The target was a phosphate transport regulator from Acidobacteriota.

Target sequence: MFSVMPQDRSFFDHFEQLGKCLVVVSDQLAGSMNLWPGTNGHVAKMEQSRHEAHRVMRETLLRLDTAFITPFDREDILELTSRIYEAIAVIATAGRRMELYRLEEMHPSLRTHTTAIDTMASEISATLNRLRKKAKLSELRGNLDEIGRQEEAARQSRDKFLLELYSGQPDPISVMKKREVHDLMLEAIYLLDNLGRTIERILLKND

Starting minibinder sequence: NAERDEREVRRLLRATRAADRAGRPDAIDMFVRLYARASRHRDQSRDDGNPDAERRFGSILRQLKRLAFSIARSQARAEQ

The two are predicted to dock like this:
Amino acid sequence: MFSVMPQDRSFFDHFEQLGKCLVVVSDQLAGSMNLWPGTNGHVAKMEQSRHEAHRVMRETLLRLDTAFITPFDREDILELTSRIYEAIAVIATAGRRMELYRLEEMHPSLRTHTTAIDTMASEISATLNRLRKKAKLSELRGNLDEIGRQEEAARQSRDKFLLELYSGQPDPISVMKKREVHDLMLEAIYLLDNLGRTIERILLKND
Amino acid sequence: NAERDEREVRRLLRATRAADRAGRPDAIDMFVRLYARASRHRDQSRDDGNPDAERRFGSILRQLKRLAFSIARSQARAEQ
């Protein structure tokens, strides 16, 4: 048959594409922790993925504006799309800021957050890939719990990071740069947790 | 306080509308950040038991939804 559910296919295709973009920016950020500044193109690949996400978001908004029937509440589609794009944009900003500041010295201290972001992005993408078939919340509980566990761990480690950042005889300018990048990474983690909660609410509403 | 937050959000809404009218490519980024901020203020107002503030931020969020569609249409026309 030529077309069976054009509106359903469009939005789910877009969510899956945004999830892929999210994984790419997160993988590239984590990869930069190991090879910075040793590999060209990490930040360029993050920006390329952010540009693709921007295109997909625009197409999603156009489709949402004109679609006759949507797979679930239009307000939830808008919120979900916006939260995915916001996370991608903040992660890309963190990468650009690390490149700008050449932040290599606190590599082990920041690696925990980039690993968390990468794990959470993979879990988010996995849940987005399951929305098309209306996967039950029980099937996605593990993914959603892992997202929350990563956010909780990052929240619990914040004071330890701050204490380590200010310990010894640190250069004040270096501290300010590392703090800014750390705060961007924490913002990304909080956005990914909120995104996981948004997915959970959508699943519950449509169960 | 909620009145100060509302004033700032409305200022940013005007700036985002201006960015859309000017055809700026970052209008979507401005929308996304503002939508998230307005949503947090509405939820905080609800949690604080401030129904007037909750209602005002709800109105702003409806205006932001319409703006998102305007931005998307404007950018699509620019590409044609």

All structures, and the effect of every replacement, were inferred from computational predictions of the complex rather than measured.

## Trial 1: A36S

Replacement A36S, in binder helix 2, improved predicted binding. Alanine had only grazed target E86, whereas serine hydrogen-bonded to it, and binder S39 gained a hydrogen bond to target R83. A small hydroxyl probably suited this charged patch well enough to outweigh the packing that helix 3 lost against target E75 and L62. This variant became the working design.

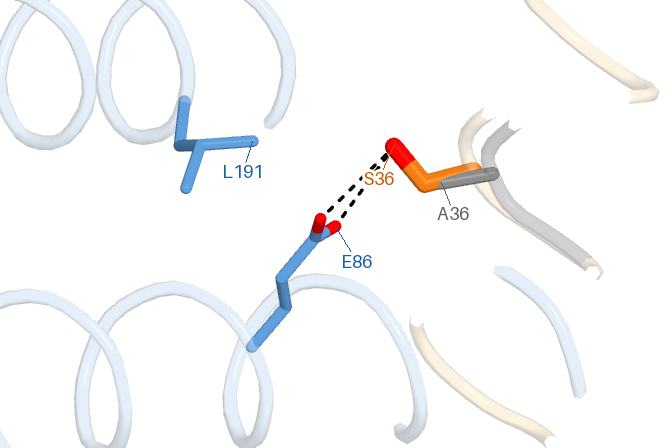
A36S is shown with target E86 and L191, with the old side chain in gray, the new one in orange and target residues in blue. These views use one predicted model apiece and draw its polar contacts as dashes; a bond that most other predictions lack is treated as absent in the text.

## Trial 2: G58E

With G58E, in binder helix 3, predicted binding was unchanged. Neither residue made a lasting contact with the target, which may explain why the added charge mattered little, although some contacts shifted elsewhere. The working design kept glycine.

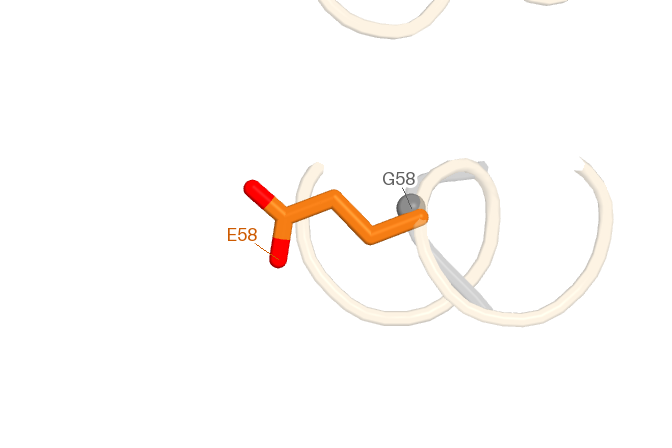
G58E is shown with no target residue near enough to draw.

## Trial 3: A76E

A76E, further along helix 3, left predicted binding unchanged. Glutamate formed a salt bridge with target R58 and packed against target L62, both of which alanine had scarcely reached. These apparently complementary contacts brought no clear benefit, and the replacement was not retained.

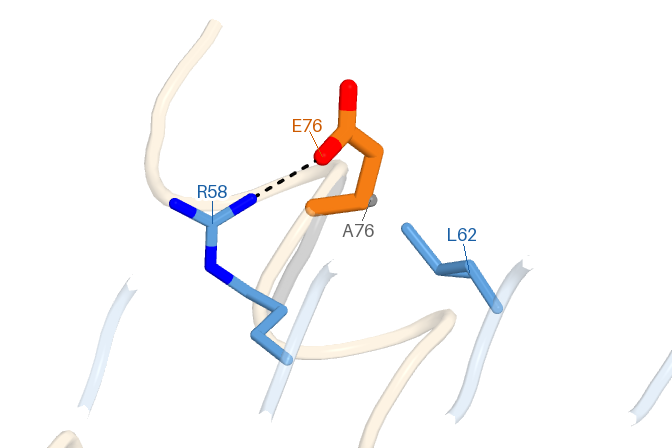
A76E is shown with target R58 and L62.

## Trial 4: S39E

The helix 2 replacement S39E was disfavored by the calculation. Serine's hydrogen bond to target R83 became a salt bridge, but the new carboxylate also lay close to target E79. Repulsion between the acids plausibly outweighed the attraction to arginine, and the neutral serine was kept.

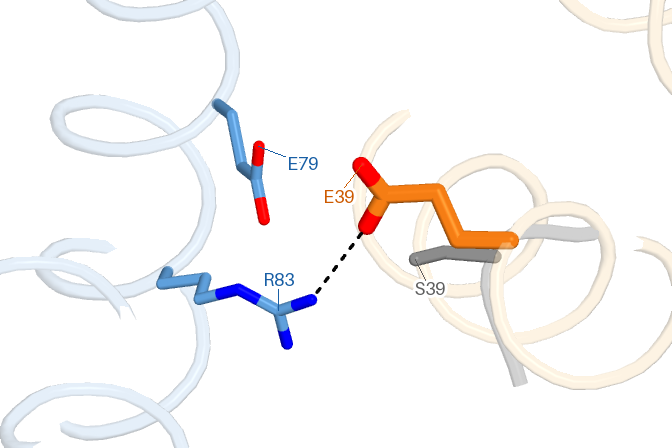
S39E is shown with target E79 and R83.

## Trial 5: F69N

Introducing F69N into helix 3 made no appreciable difference to predicted binding. Phenylalanine had rested against target L64 and D65, while the smaller, polar asparagine retained only D65. Neighboring binder A68 exchanged target L61 for L78. The loss of the ring was tolerated here, but F69 remained in the working design.

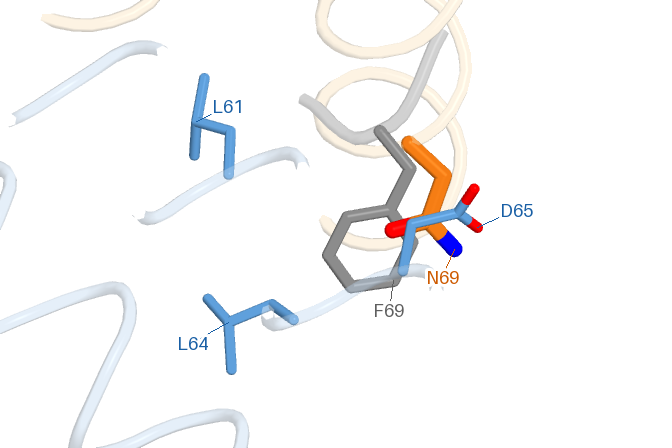
F69N is shown with target L61, L64 and D65.

## Trial 6: D29W

After D29W, in helix 2, predicted binding stayed about the same. Aspartate had both hydrogen-bonded to and packed against target Y85; tryptophan lost that bond but spread across target Y85, E86 and A89. Broader packing may have offset the missing polar interaction. The replacement was set aside.

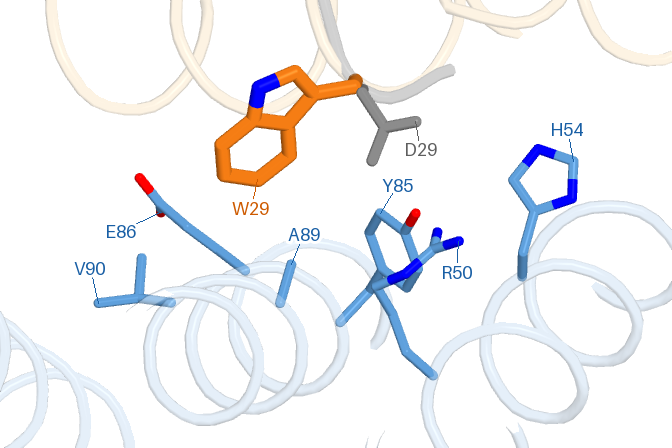
D29W is shown with target R50, H54, Y85, E86, A89 and V90.

## Trial 7: A68W

A68W, in helix 3, was predicted to diminish binding sharply. Alanine had sat against target L61, but the tryptophan variant could not be placed reliably on the target, leaving its contacts unknown. The bulky indole probably lacked room, and alanine was retained.

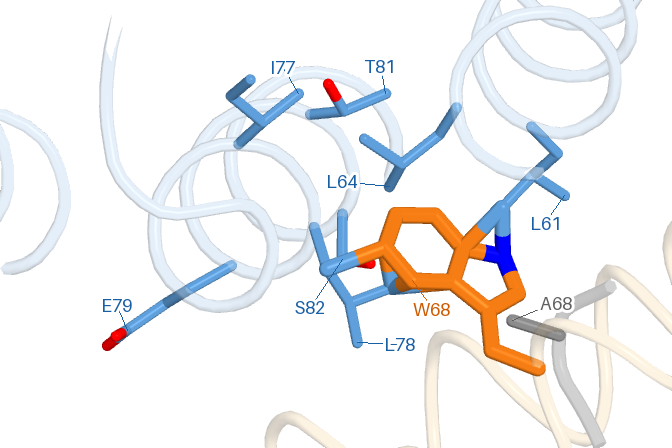
A68W is shown with target L61, L64, I77, L78, E79, T81 and S82.

## Trial 8: A72V and Q75Y

Together, A72V and Q75Y in helix 3 gave a poorer predicted binder. Valine added target R58 to alanine's contacts with L61 and L62, while tyrosine lay against R58 as glutamine had. Binder A68 lost target L61, and binder S39 lost its hydrogen bond to target R83. The extra bulk may have shifted the binder, although neither replacement could be blamed individually. Both were dropped.

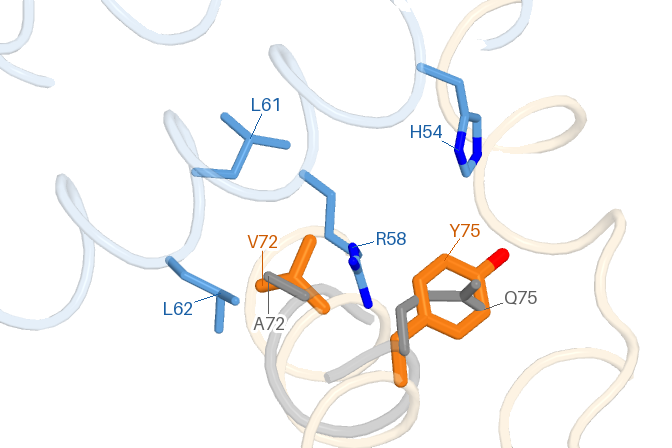
A72V and Q75Y are shown with target H54, R58, L61 and L62.

## Trial 9: V32K

With V32K, in helix 2, predicted binding was greatly reduced. Valine had nestled among target M57, Y85 and E86, whereas no dependable arrangement emerged for the lysine variant. Despite the nearby acid, a long, charged side chain was probably difficult to bury beside the methionine and tyrosine. The working design kept V32.

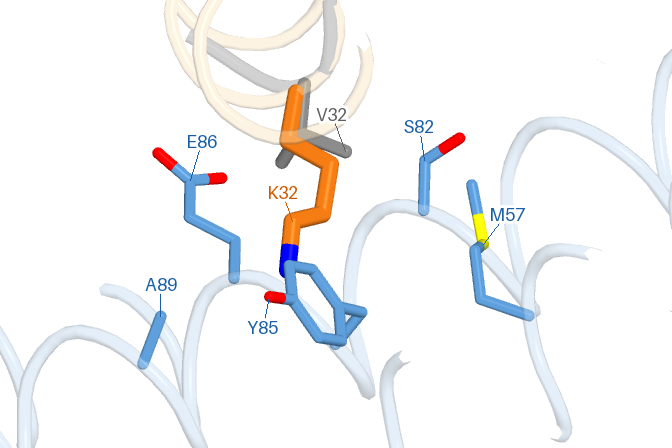
The V32K variant, laid onto the earlier design's pose, is shown with target M57, S82, Y85, E86 and A89.

## Trial 10: K65S and F69Y

Combining K65S and F69Y in helix 3 left predicted binding unchanged. Serine gave up lysine's salt bridge with target E75 and most of its contact with target L78. Tyrosine preserved the aromatic packing against target L64 and D65. The salt bridge thus appeared dispensable, unless tyrosine compensated for it. Neither replacement was adopted from this trial.

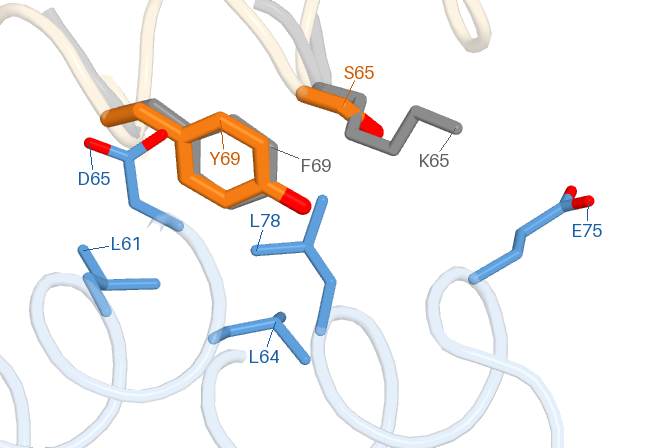
K65S and F69Y are shown with target L61, L64, D65, E75 and L78.

## Trial 11: I28V and F69Y

Pairing I28V in helix 2 with F69Y in helix 3 produced a far poorer predicted binder. The shorter valine still touched target H54 and R58 but no longer reached M57, and binder S39 lost its hydrogen bond to target R83. Tyrosine kept phenylalanine's contacts and had been tolerated in trial 10, so the lost methionine packing seemed the likelier cause, though I28V was not tested alone. The pair was discarded.

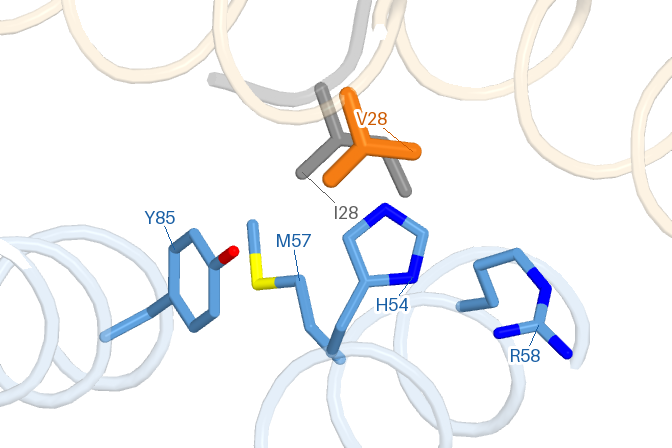
I28V is shown with target H54, M57, R58 and Y85.

## Trial 12: S36A and E79D

S36A in helix 2, together with E79D in helix 3, reduced predicted binding. The hydrogen bonds from binder S36 and S39 to target E86 and R83 disappeared, while aspartate maintained the salt bridge with target R58. Reversal of the gain from trial 1 was the simplest explanation, although a contribution from the shorter acid could not be excluded. Neither replacement was kept.

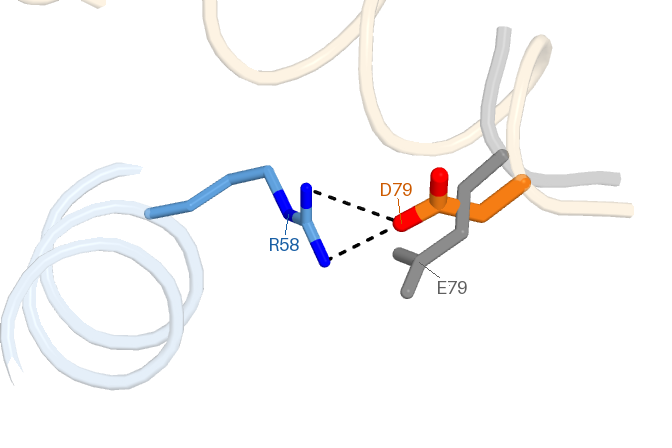
Binder replacement E79D is shown with target R58.

## Trial 13: I28L

The helix 2 replacement I28L was favored by the calculation. Like isoleucine, leucine packed against target H54, M57 and R58, so its contact partners did not explain the gain. Moving the branch point away from the backbone may have improved the fit or suited the helix better. L28 joined S36 in the working design.

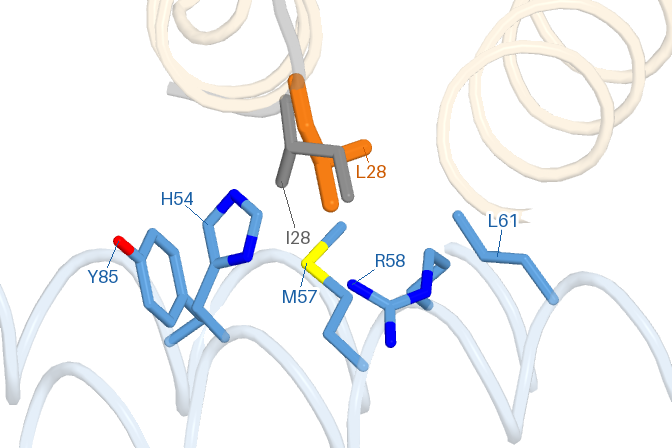
I28L is shown with target H54, M57, R58, L61 and Y85.

## Trial 14: F69N

F69N, now made in the design carrying L28, was predicted to diminish binding. Asparagine hydrogen-bonded to target D65 but lost the ring's contact with target L64, and binder K65 lost its salt bridge with target E75. Because the L64 contact had also been lost without penalty in trial 5, the cost seemed to depend on the surrounding design. Phenylalanine was retained.

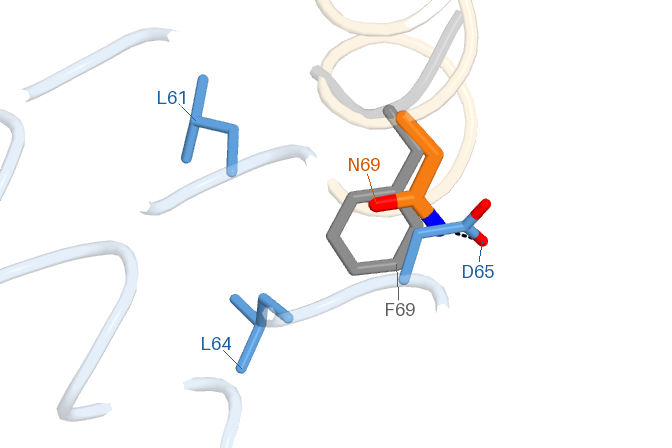
F69N is shown with target L61, L64 and D65.

## Trial 15: E79A

E79A, near the end of binder helix 3, left predicted binding essentially unchanged. Alanine could not form glutamate's salt bridge and merely brushed target R58. As in trial 3, pairing an acid with this arginine appeared to be worth little, perhaps because water competed for both charges. The replacement was not carried forward.

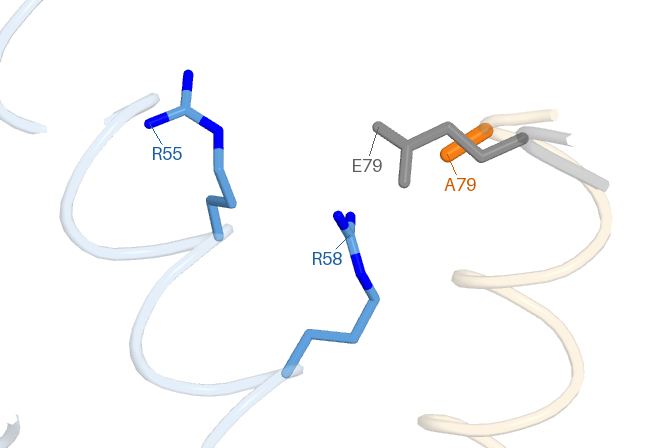
Binder replacement E79A is shown with target R55 and R58.

## Trial 16: F31A and K65S

F31A in helix 2, combined with K65S in helix 3, was predicted to boost binding. Alanine gave up the ring's packing against target M57 and L78, while serine lost the salt bridge with target E75 and hardly reached L78. Meanwhile, binder V32 exchanged target E86 for S82, and binder R33 gained packing against target Y85 and A89. Smaller side chains may have let helix 2 settle differently, but the gain could be assigned only to the pair. Both entered the working design.

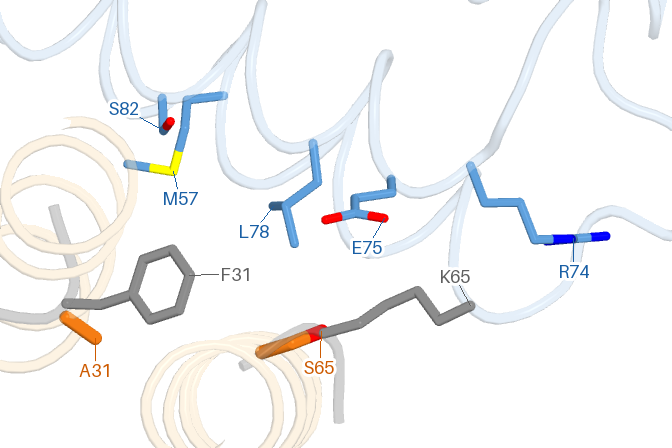
F31A and K65S are shown with target M57, R74, E75, L78 and S82.

## The resulting design and the target's preferences

The best design overall carried I28L, F31A, A36S and K65S, and was a far better predicted binder than the starting sequence.

Final sequence: NAERDEREVRRLLRATRAADRAGRPDALDMAVRLYSRASRHRDQSRDDGNPDAERRFGSILRQLSRLAFSIARSQARAEQ

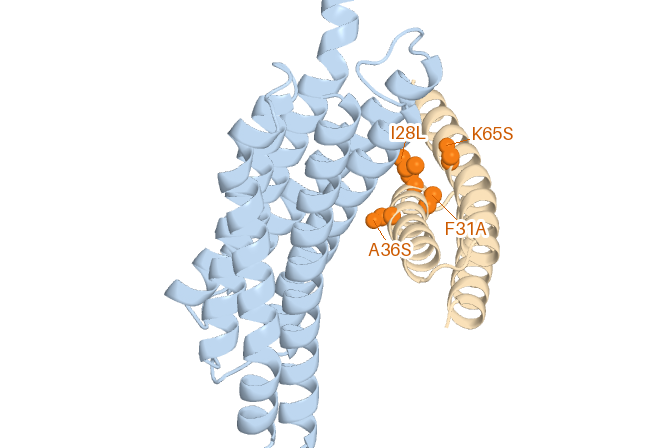
The whole final complex is shown with the target in pale blue, the binder in pale orange and side chains that differ from the start as orange spheres.

The predictions favored aliphatic side chains on binder helix 2 that reached target M57, namely leucine at position 28 and valine at 32. Further along, they favored small, neutral hydrogen-bonding residues, with binder S36 facing target E86 and binder S39 facing target R83. Binder R33, Y35, R40, R42 and D43 extended this modelled surface but were never varied.

On binder helix 3, the calculations supported keeping alanine at 68, an aromatic ring at 69 against target L64 and, less certainly, A72 and Q75. Small residues at binder positions 31 and 65 were favored together, whereas salt bridges from positions 76 or 79 to target R58 made little difference. The binder features that the predictions argued against were a bulky ring at 68, lysine at 32, an acid at 39 beside target E79, joint enlargement of 72 and 75, and probably a side chain at 28 too short to reach target M57.